# Designing a minibinder against a YaiI/YqxD family protein

The target is a YaiI/YqxD family protein from the bacterium *Eremococcus coleocola*, and the sequence shown may be only one domain of it. The binder is a 65-residue helical minibinder. Everything here, from the structures to the effects of each mutation, comes out of a structure prediction model, not an experiment, and real binding may look different.

Target sequence: MIKRILVDGDACPVLVQIIKLTDEFKLPCIVFASFDHYSSRPLPKHVRYQYLSPGPDVVDFAIFKASSAEDLVVTQDYGLASLLLAICYVMHQTGQLYSPENIEILLNQRHHHQVLRRLPKGKRIYTKVNYNLDQFEMKLRQFLRQEQIKVE

Starting design: DDARTLRLFDLGMRYLLDRMRRRSPRDPRVRRAVDRFAREYKRMRRQGASAAEILRAFYEFMDEL

The site on the target mixes greasy and charged surface. Phe61, Phe64, Leu83, Ala86 and Leu107 offer hydrophobic contacts. Around them sit acidic residues (Asp57, Asp60, Asp77, Glu104) and two basic ones (Lys65 and Arg110). Pro56 and Pro100 lie in loops.

The binder covers this site mainly with two helices. Helix 1 runs past Pro100, Ala86, Leu83 and on towards Asp57. Helix 3 lies over Phe61, Phe64 and Lys65, and the chain ends in a short loop at Leu65. Each trial below changes one or two binder residues and is compared with the parent sequence, the best design so far.

## Helix 1, from Ala86 to Asp57

What happens when two helix 1 residues, Thr5 and Phe9, both become tryptophan (T5W, F9W)? Predicted binding is essentially unchanged, and the parent sequence stays. In the parent, Thr5 rests against the target's Ala86 and Phe9 against Leu83. Trp5 keeps the Ala86 contact. Trp9 keeps Leu83, adds Phe64, and its side chain hydrogen-bonds to the backbone of Leu83. These extra contacts bring no predicted gain, and the contacts don't show why.

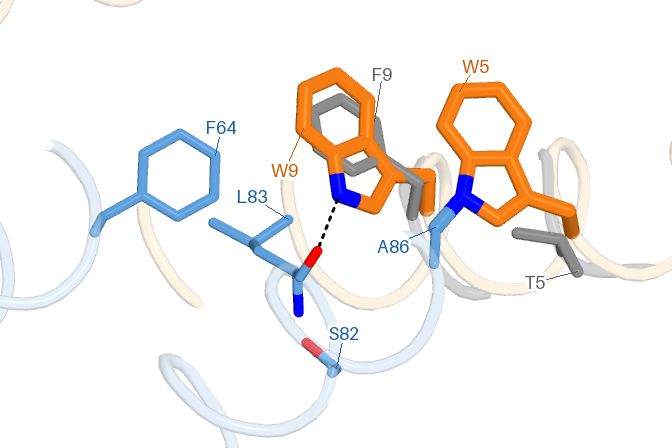
T5W and F9W on helix 1, with the old side chains in gray, the new ones in orange and the target's Phe64, Ser82, Leu83 and Ala86 in blue. The close-ups each come from a single predicted structure, whose polar contacts are dashed; the text goes by what most predictions agree on, which may be fewer bonds.

Further along the same helix, what do M20E and R23M do together? Predicted affinity stays about level, so neither mutation is carried forward. Met20 touches the target's Phe61, while Arg23 lies on Pro56 and forms a salt bridge with Asp57. Glu20 instead sits against Asp57, a like charge, and Met23 keeps only the Pro56 contact. Elsewhere, the backbones of Leu8 and Gly12 gain hydrogen bonds to Ser82, and Phe9 reaches Ala86. These gains may offset the lost salt bridge.

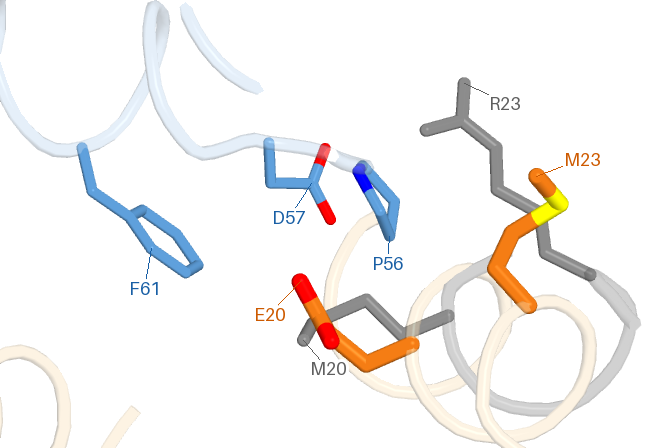
M20E and R23M beside the target's Pro56, Asp57 and Phe61.

## Helix 3 over Phe64 and Lys65

Leu55 sits on helix 3, against the target's Phe64. Does it matter if it becomes the smaller, more polar threonine (L55T)? Here the modelled interface scores much as before, and the parent sequence is kept. Thr55 has no lasting contact with the target, so the Leu55–Phe64 contact appears to contribute little in this parent.

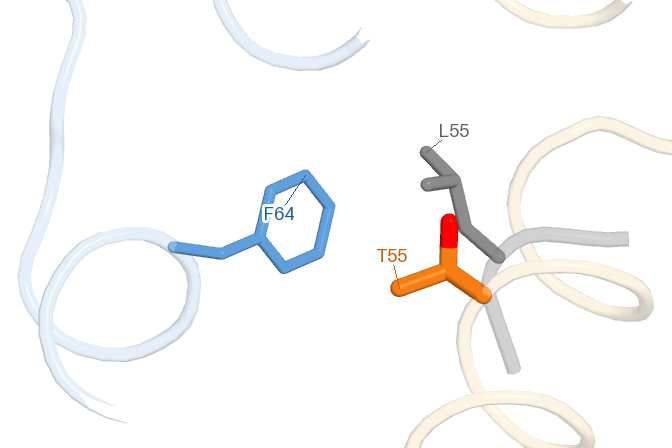
L55T beside the target's Phe64.

What if Met62, further along helix 3, becomes tyrosine (M62Y)? The modelled interface deteriorates, and the mutation is dropped. Met62 touches Phe61, Phe64 and Lys65 on the target, but Tyr62 holds only Phe61. Nearby, the binder's Phe58 loses Leu83 and its Leu65 loses Phe61, while Leu55 picks up Ile87. A likely reason is that a rigid ring cannot spread over three neighbours as a flexible methionine can.

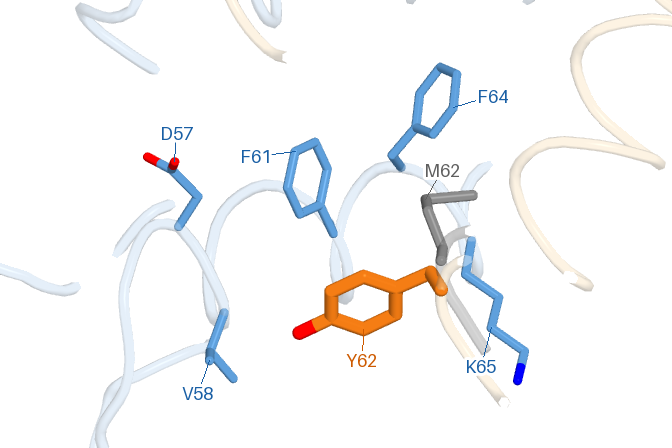
M62Y near the target's Asp57, Val58, Phe61, Phe64 and Lys65.

## Around Leu83, and across to Lys65

Back on helix 1, how does the design respond to F9K together with G12D? There is a large predicted loss, and the parent sequence stays. Phe9 lies on the target's Leu83, and Gly12 comes only lightly near Ser82, Leu83 and Leu107. With both mutations in place, the model finds no placement it can trust, so there are no new contacts to read. Putting two charged side chains beside greasy residues is a plausible cause, but the trial cannot say which one does the harm.

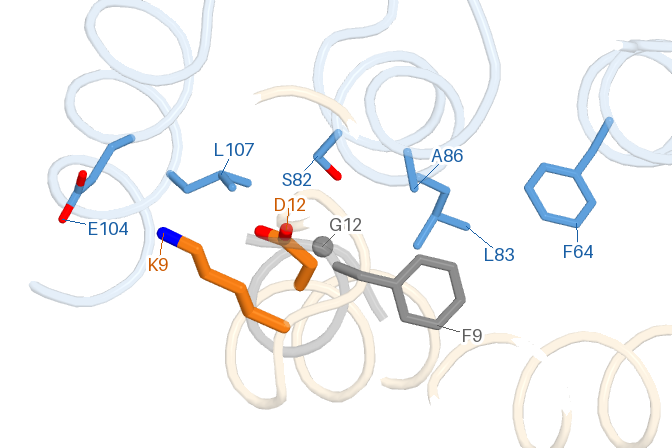
F9K and G12D, laid onto the earlier design's pose, near the target's Phe64, Ser82, Leu83, Ala86, Glu104 and Leu107.

On helix 3, Asp63 forms a salt bridge with the target's Lys65. What if its charge is reversed (D63K)? Predicted binding is reduced, and Asp63 remains. Lys63 makes only slight contact with Lys65. Thr5 also loses Ala86 and the binder's Leu65 loses Phe61, though Leu55 gains Ile87. The simplest inference is that an attraction between opposite charges has become a repulsion between like ones.

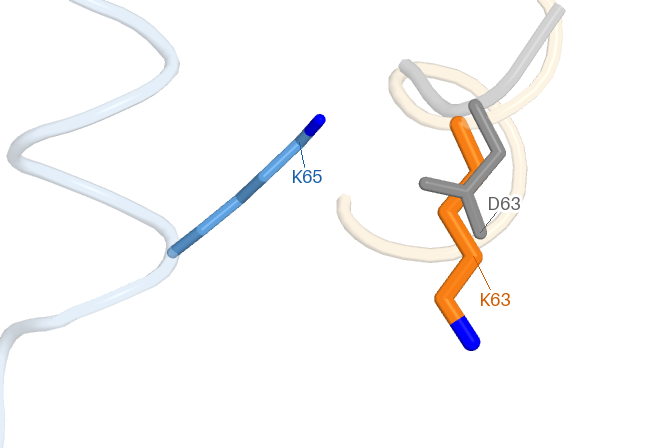
D63K beside the target's Lys65.

Phe9 again: what does a single added hydroxyl do (F9Y)? The modelled interface improves, and F9Y joins the parent sequence. Tyr9 stays against Leu83, just as Phe9 did. The changes are at its neighbours: Leu8 gains a backbone hydrogen bond to Ser82 and a contact with Ala86, and Tyr15 hydrogen-bonds to Arg110. Phe58 loses the target's Phe61. The hydroxyl has no listed bond of its own, so the benefit may come through these shifts.

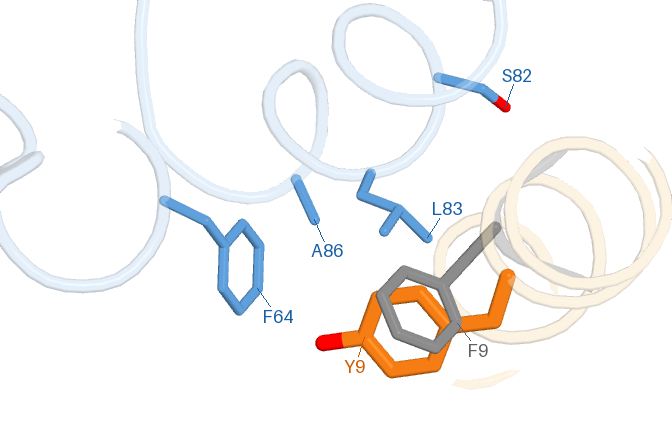
F9Y near the target's Phe64, Ser82, Leu83 and Ala86.

## Helix 3 near the target's Phe61

Binder and target both have a phenylalanine numbered 61, and the two only graze each other. Would a larger ring on the binder help (F61W)? Predicted affinity falls, and the binder keeps Phe61. Yet Trp61 rests more firmly on the target's Phe61, and the binder's Phe58 regains that residue too. The contacts look better while the prediction gets worse, so they do not explain the result.

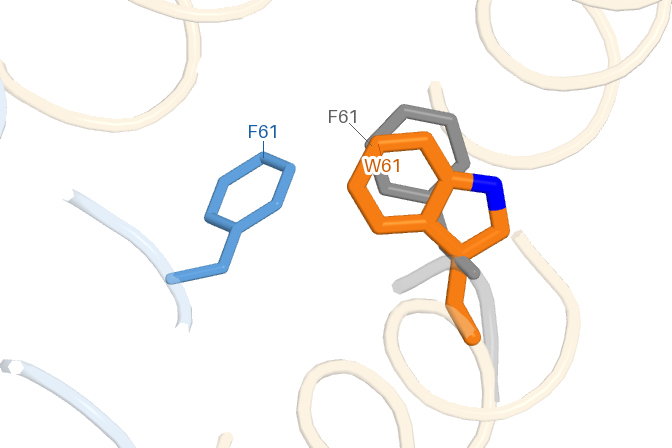
F61W on the binder, beside the target's Phe61.

And a smaller, more polar ring at the same position (F61H)? Predicted affinity is far lower, and the parent sequence is unchanged. The model offers no reliable pose, so no contacts can be compared. Histidine's polarity may suit this greasy spot poorly, though the light contact made by Phe61 hardly accounts for so large an effect.

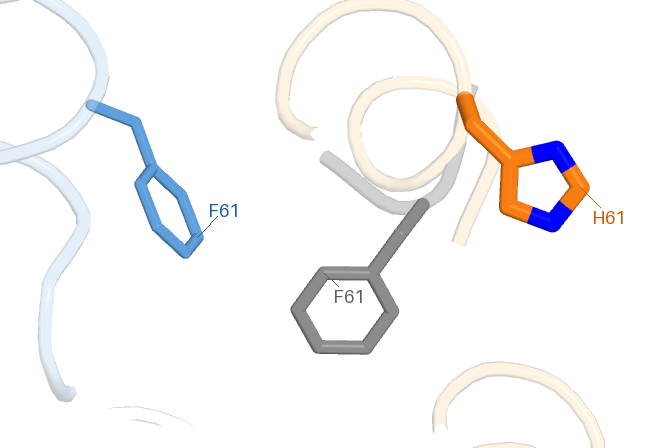
F61H on the binder, beside the target's Phe61.

Tyr59 lies across the target's Phe64 and Lys65. Can a branched aliphatic residue stand in for it (Y59I)? The model predicts a loss, and Tyr59 stays. Ile59 keeps Phe64 but no longer reaches Lys65. Leu8 gives up its backbone hydrogen bond to Ser82 and its contacts with Leu85 and Ala86, gaining only Ile103, while Arg23 gains Pro56. The shorter side chain, without a ring, probably covers too little of the surface.

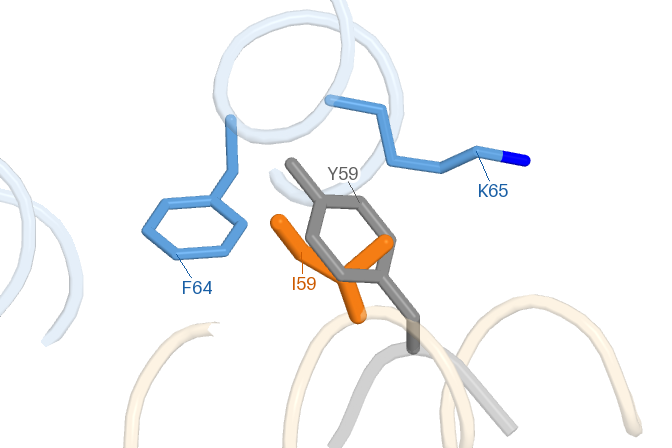
Y59I beside the target's Phe64 and Lys65.

## Charges along the interface

Arg19, on helix 1, forms salt bridges with three target aspartates: Asp57, Asp60 and Asp77. What does reversing its charge do (R19E)? Predicted binding is nearly the same, and Arg19 is retained. Glu19 loses all three salt bridges and comes only lightly near Arg110. Leu16 also loses Gly79 and Leu83, while Val30 on helix 2 gains Pro56. That list would suggest a loss, so the contacts leave this result unexplained.

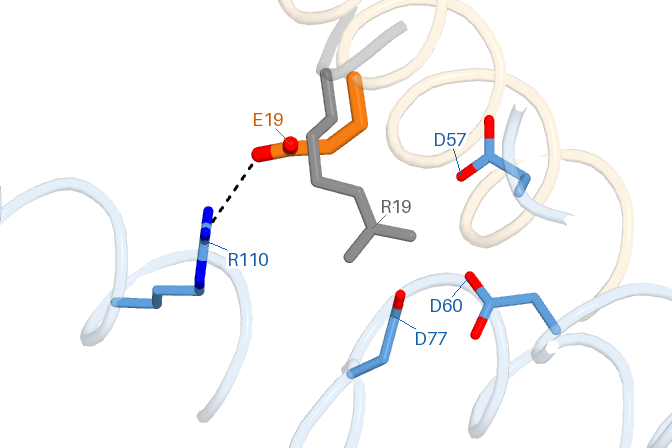
R19E near the target's Asp57, Asp60, Asp77 and Arg110.

How do L55A and D63Y fare as a pair on helix 3? The modelled interface is much worse, and both are discarded. Ala55 only grazes the target's Phe64, and Tyr63 has no stable contact in place of the salt bridge to Lys65. Met20 also loses Phe61, and Met62 loses Phe64 and Lys65. Losing the negative charge at 63 may contribute, since D63K also does worse, but the pair cannot be split.

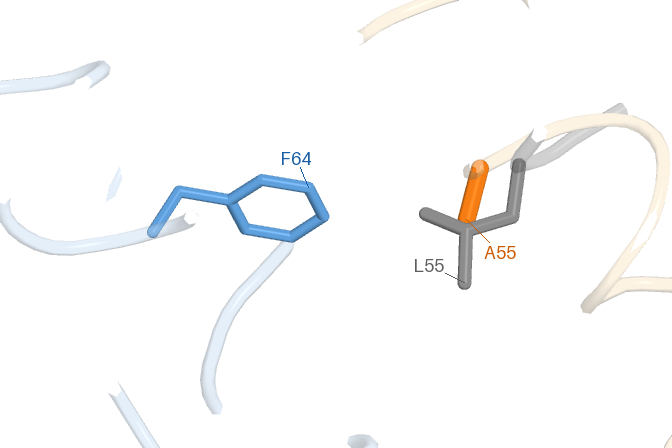
L55A beside the target's Phe64.

What if two helix 1 arginines become glutamate, one near Pro100 and one near Asp57 (R4E, R23E)? This brings a predicted gain, and both mutations enter the parent sequence. Glu4 keeps the contact with Pro100. Glu23, however, swaps a salt bridge with Asp57 for a like charge nearby. Elsewhere, Arg7's side chain gains a hydrogen bond to the backbone of Pro100, and Phe58 regains the target's Phe61. Those gains may help, but the trial does not show which mutation matters.

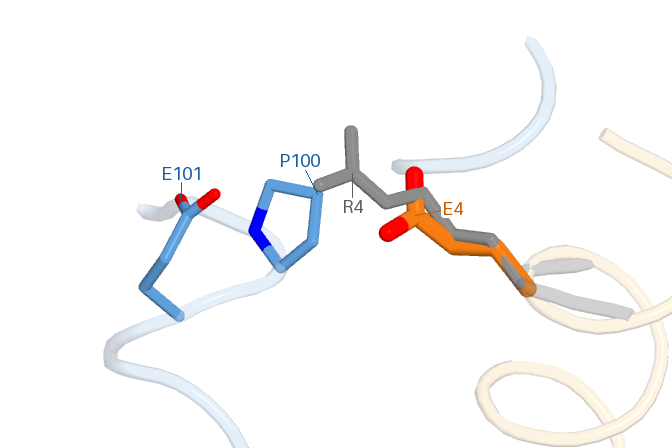
R4E beside the target's Pro100 and Glu101.

## The C-terminal loop and the core of helix 1

Leu65 ends the chain, in a loop against the target's Phe61. What if it carries a charge (L65K)? Predicted binding is weaker, and Leu65 stays. Lys65 on the binder loses Phe61, and its side chain hydrogen-bonds to the backbone of Pro56 instead. Thr5 gains Ala86. One polar bond seems a poor trade for a greasy contact here.

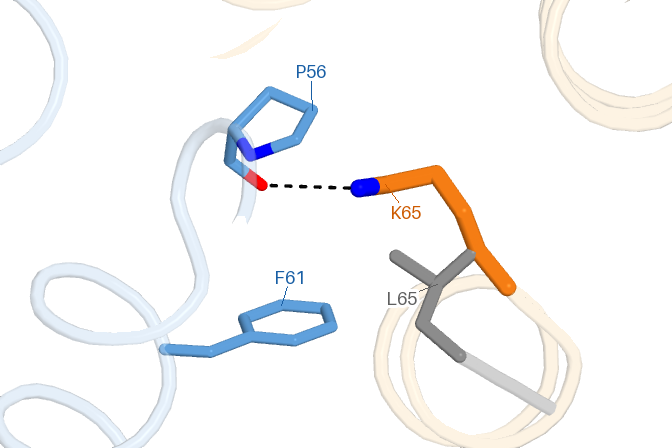
L65K on the binder, near the target's Pro56 and Phe61.

What do M20W on helix 1 and Y59Q on helix 3 do together? Predicted affinity drops, and the parent sequence holds. Met20 touches Pro56, Asp57 and Phe61. Trp20 gives up Pro56 but gains a hydrogen bond to Asp57. Gln59 loses both Phe64 and Lys65, and Thr5 gains Ala86. The loss of Tyr59 is a fair suspect, since Y59I alone also does worse, but M20W is never tested alone.

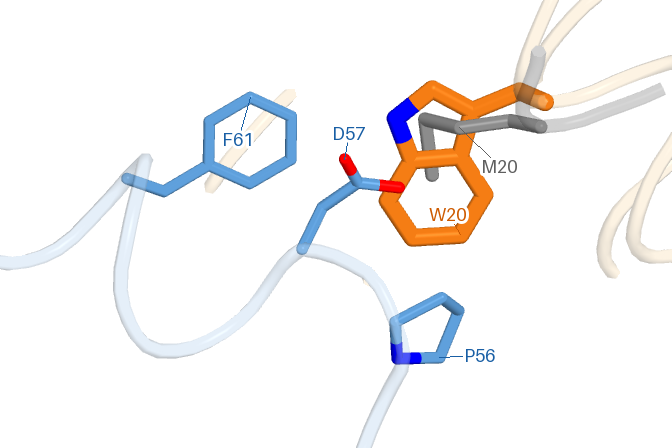
M20W near the target's Pro56, Asp57 and Phe61.

Leu11, midway along helix 1, lies on the target's Glu104 and Leu107. Does trimming it to alanine matter (L11A)? It does: the modelled interface is poorer, and Leu11 is kept. Ala11 makes only faint contact with Ser82 and Leu107, and Arg7 loses its hydrogen bond to the backbone of Pro100. The small side chain probably leaves the surface less well covered.

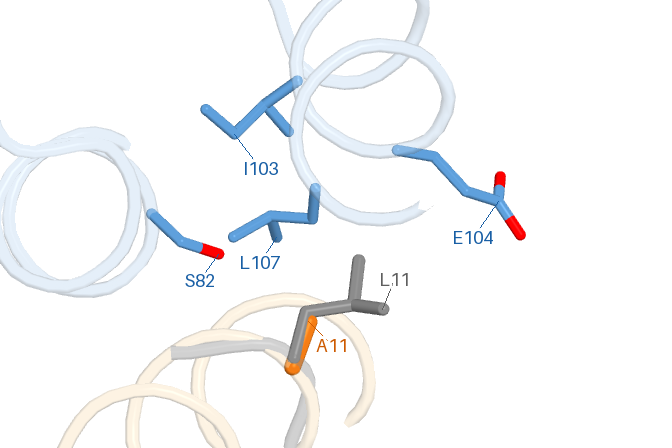
L11A near the target's Ser82, Ile103, Glu104 and Leu107.

## The end of helix 3 and the loop

L55T made no clear difference earlier. How does it behave now that the parent carries Glu4, Tyr9 and Glu23? This time predicted affinity rises, and L55T is carried forward. Thr55 only brushes Phe64, and Met62 loses Phe64 as well. In return, Thr5 gains Ala86, Tyr9 gains Leu83 and Val30 gains Pro56. The benefit seems to depend on the surrounding sequence, and it appears away from residue 55 itself.

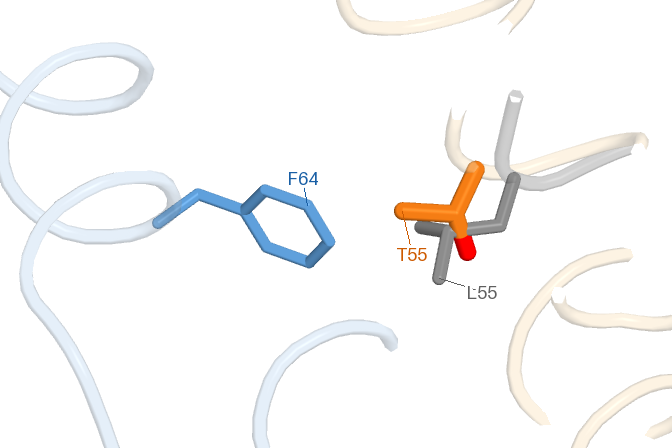
L55T beside the target's Phe64, in the later parent sequence.

Can Leu65 give way to its close relative isoleucine (L65I)? Predicted binding holds steady, so the parent sequence stands. Ile65 keeps the target's Phe61 but loses Pro56. With size and greasiness nearly the same, a small effect is unsurprising.

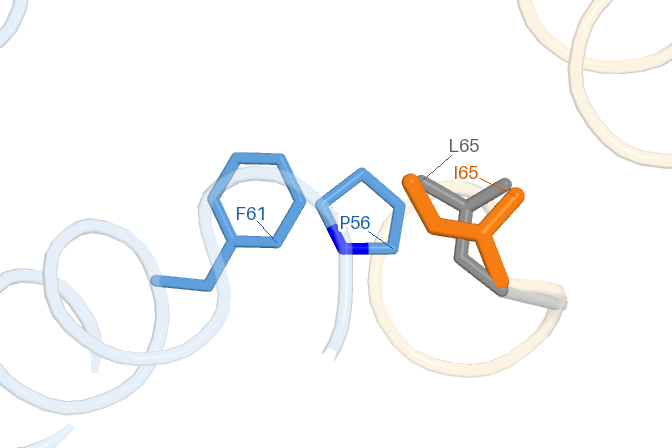
L65I near the target's Pro56 and Phe61.

## The final interface

The best design carries R4E, F9Y, R23E and L55T, and its predicted binding is far better than that of the starting design.

Final design: DDAETLRLYDLGMRYLLDRMRRESPRDPRVRRAVDRFAREYKRMRRQGASAAEITRAFYEFMDEL

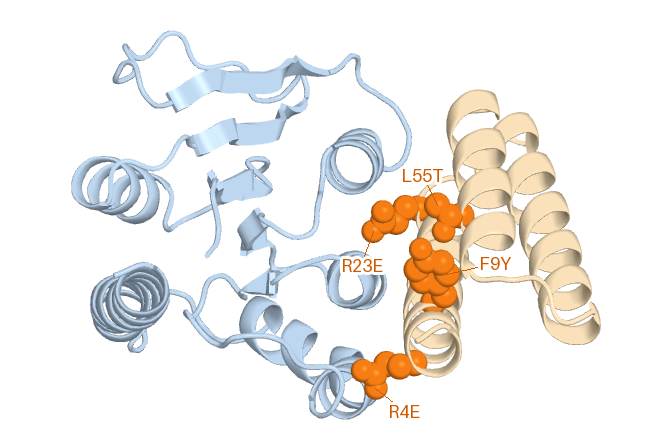
The whole final complex, with the target in pale blue, the binder in pale orange, and the side chains that differ from the start as orange spheres.

## What this target wants from a binder

The predictions favor a helix 1 that is greasy where it crosses the target's Leu83, Ala86 and Leu107. Position 9 suits an aromatic residue, with tyrosine the best tried. Lysine there fails badly, though only alongside G12D. Position 11 needs a side chain as large as leucine.

On helix 3, Tyr59 and Met62 cover the target's Phe64, Phe61 and Lys65, and none of their tested replacements does as well. Position 63 should be acidic to pair with Lys65. Position 61 is best left as phenylalanine, for reasons the contacts don't reveal. At the chain's end, position 65 wants a greasy residue: leucine and isoleucine do equally well, while lysine does worse.

Other positions are more forgiving. Threonine at 55 is neutral in one parent and helpful in another. Arg19 can become glutamate with little predicted effect despite its three salt bridges. Glutamates at 4 and 23 help as a pair, even with Asp57 close by.

What the predictions warn against is a positive charge facing Lys65, a charged residue in place of the greasy chain end, and shrinking Leu11. They also counsel caution in reading contacts: F61W gains some and does worse, while R19E loses several and holds level.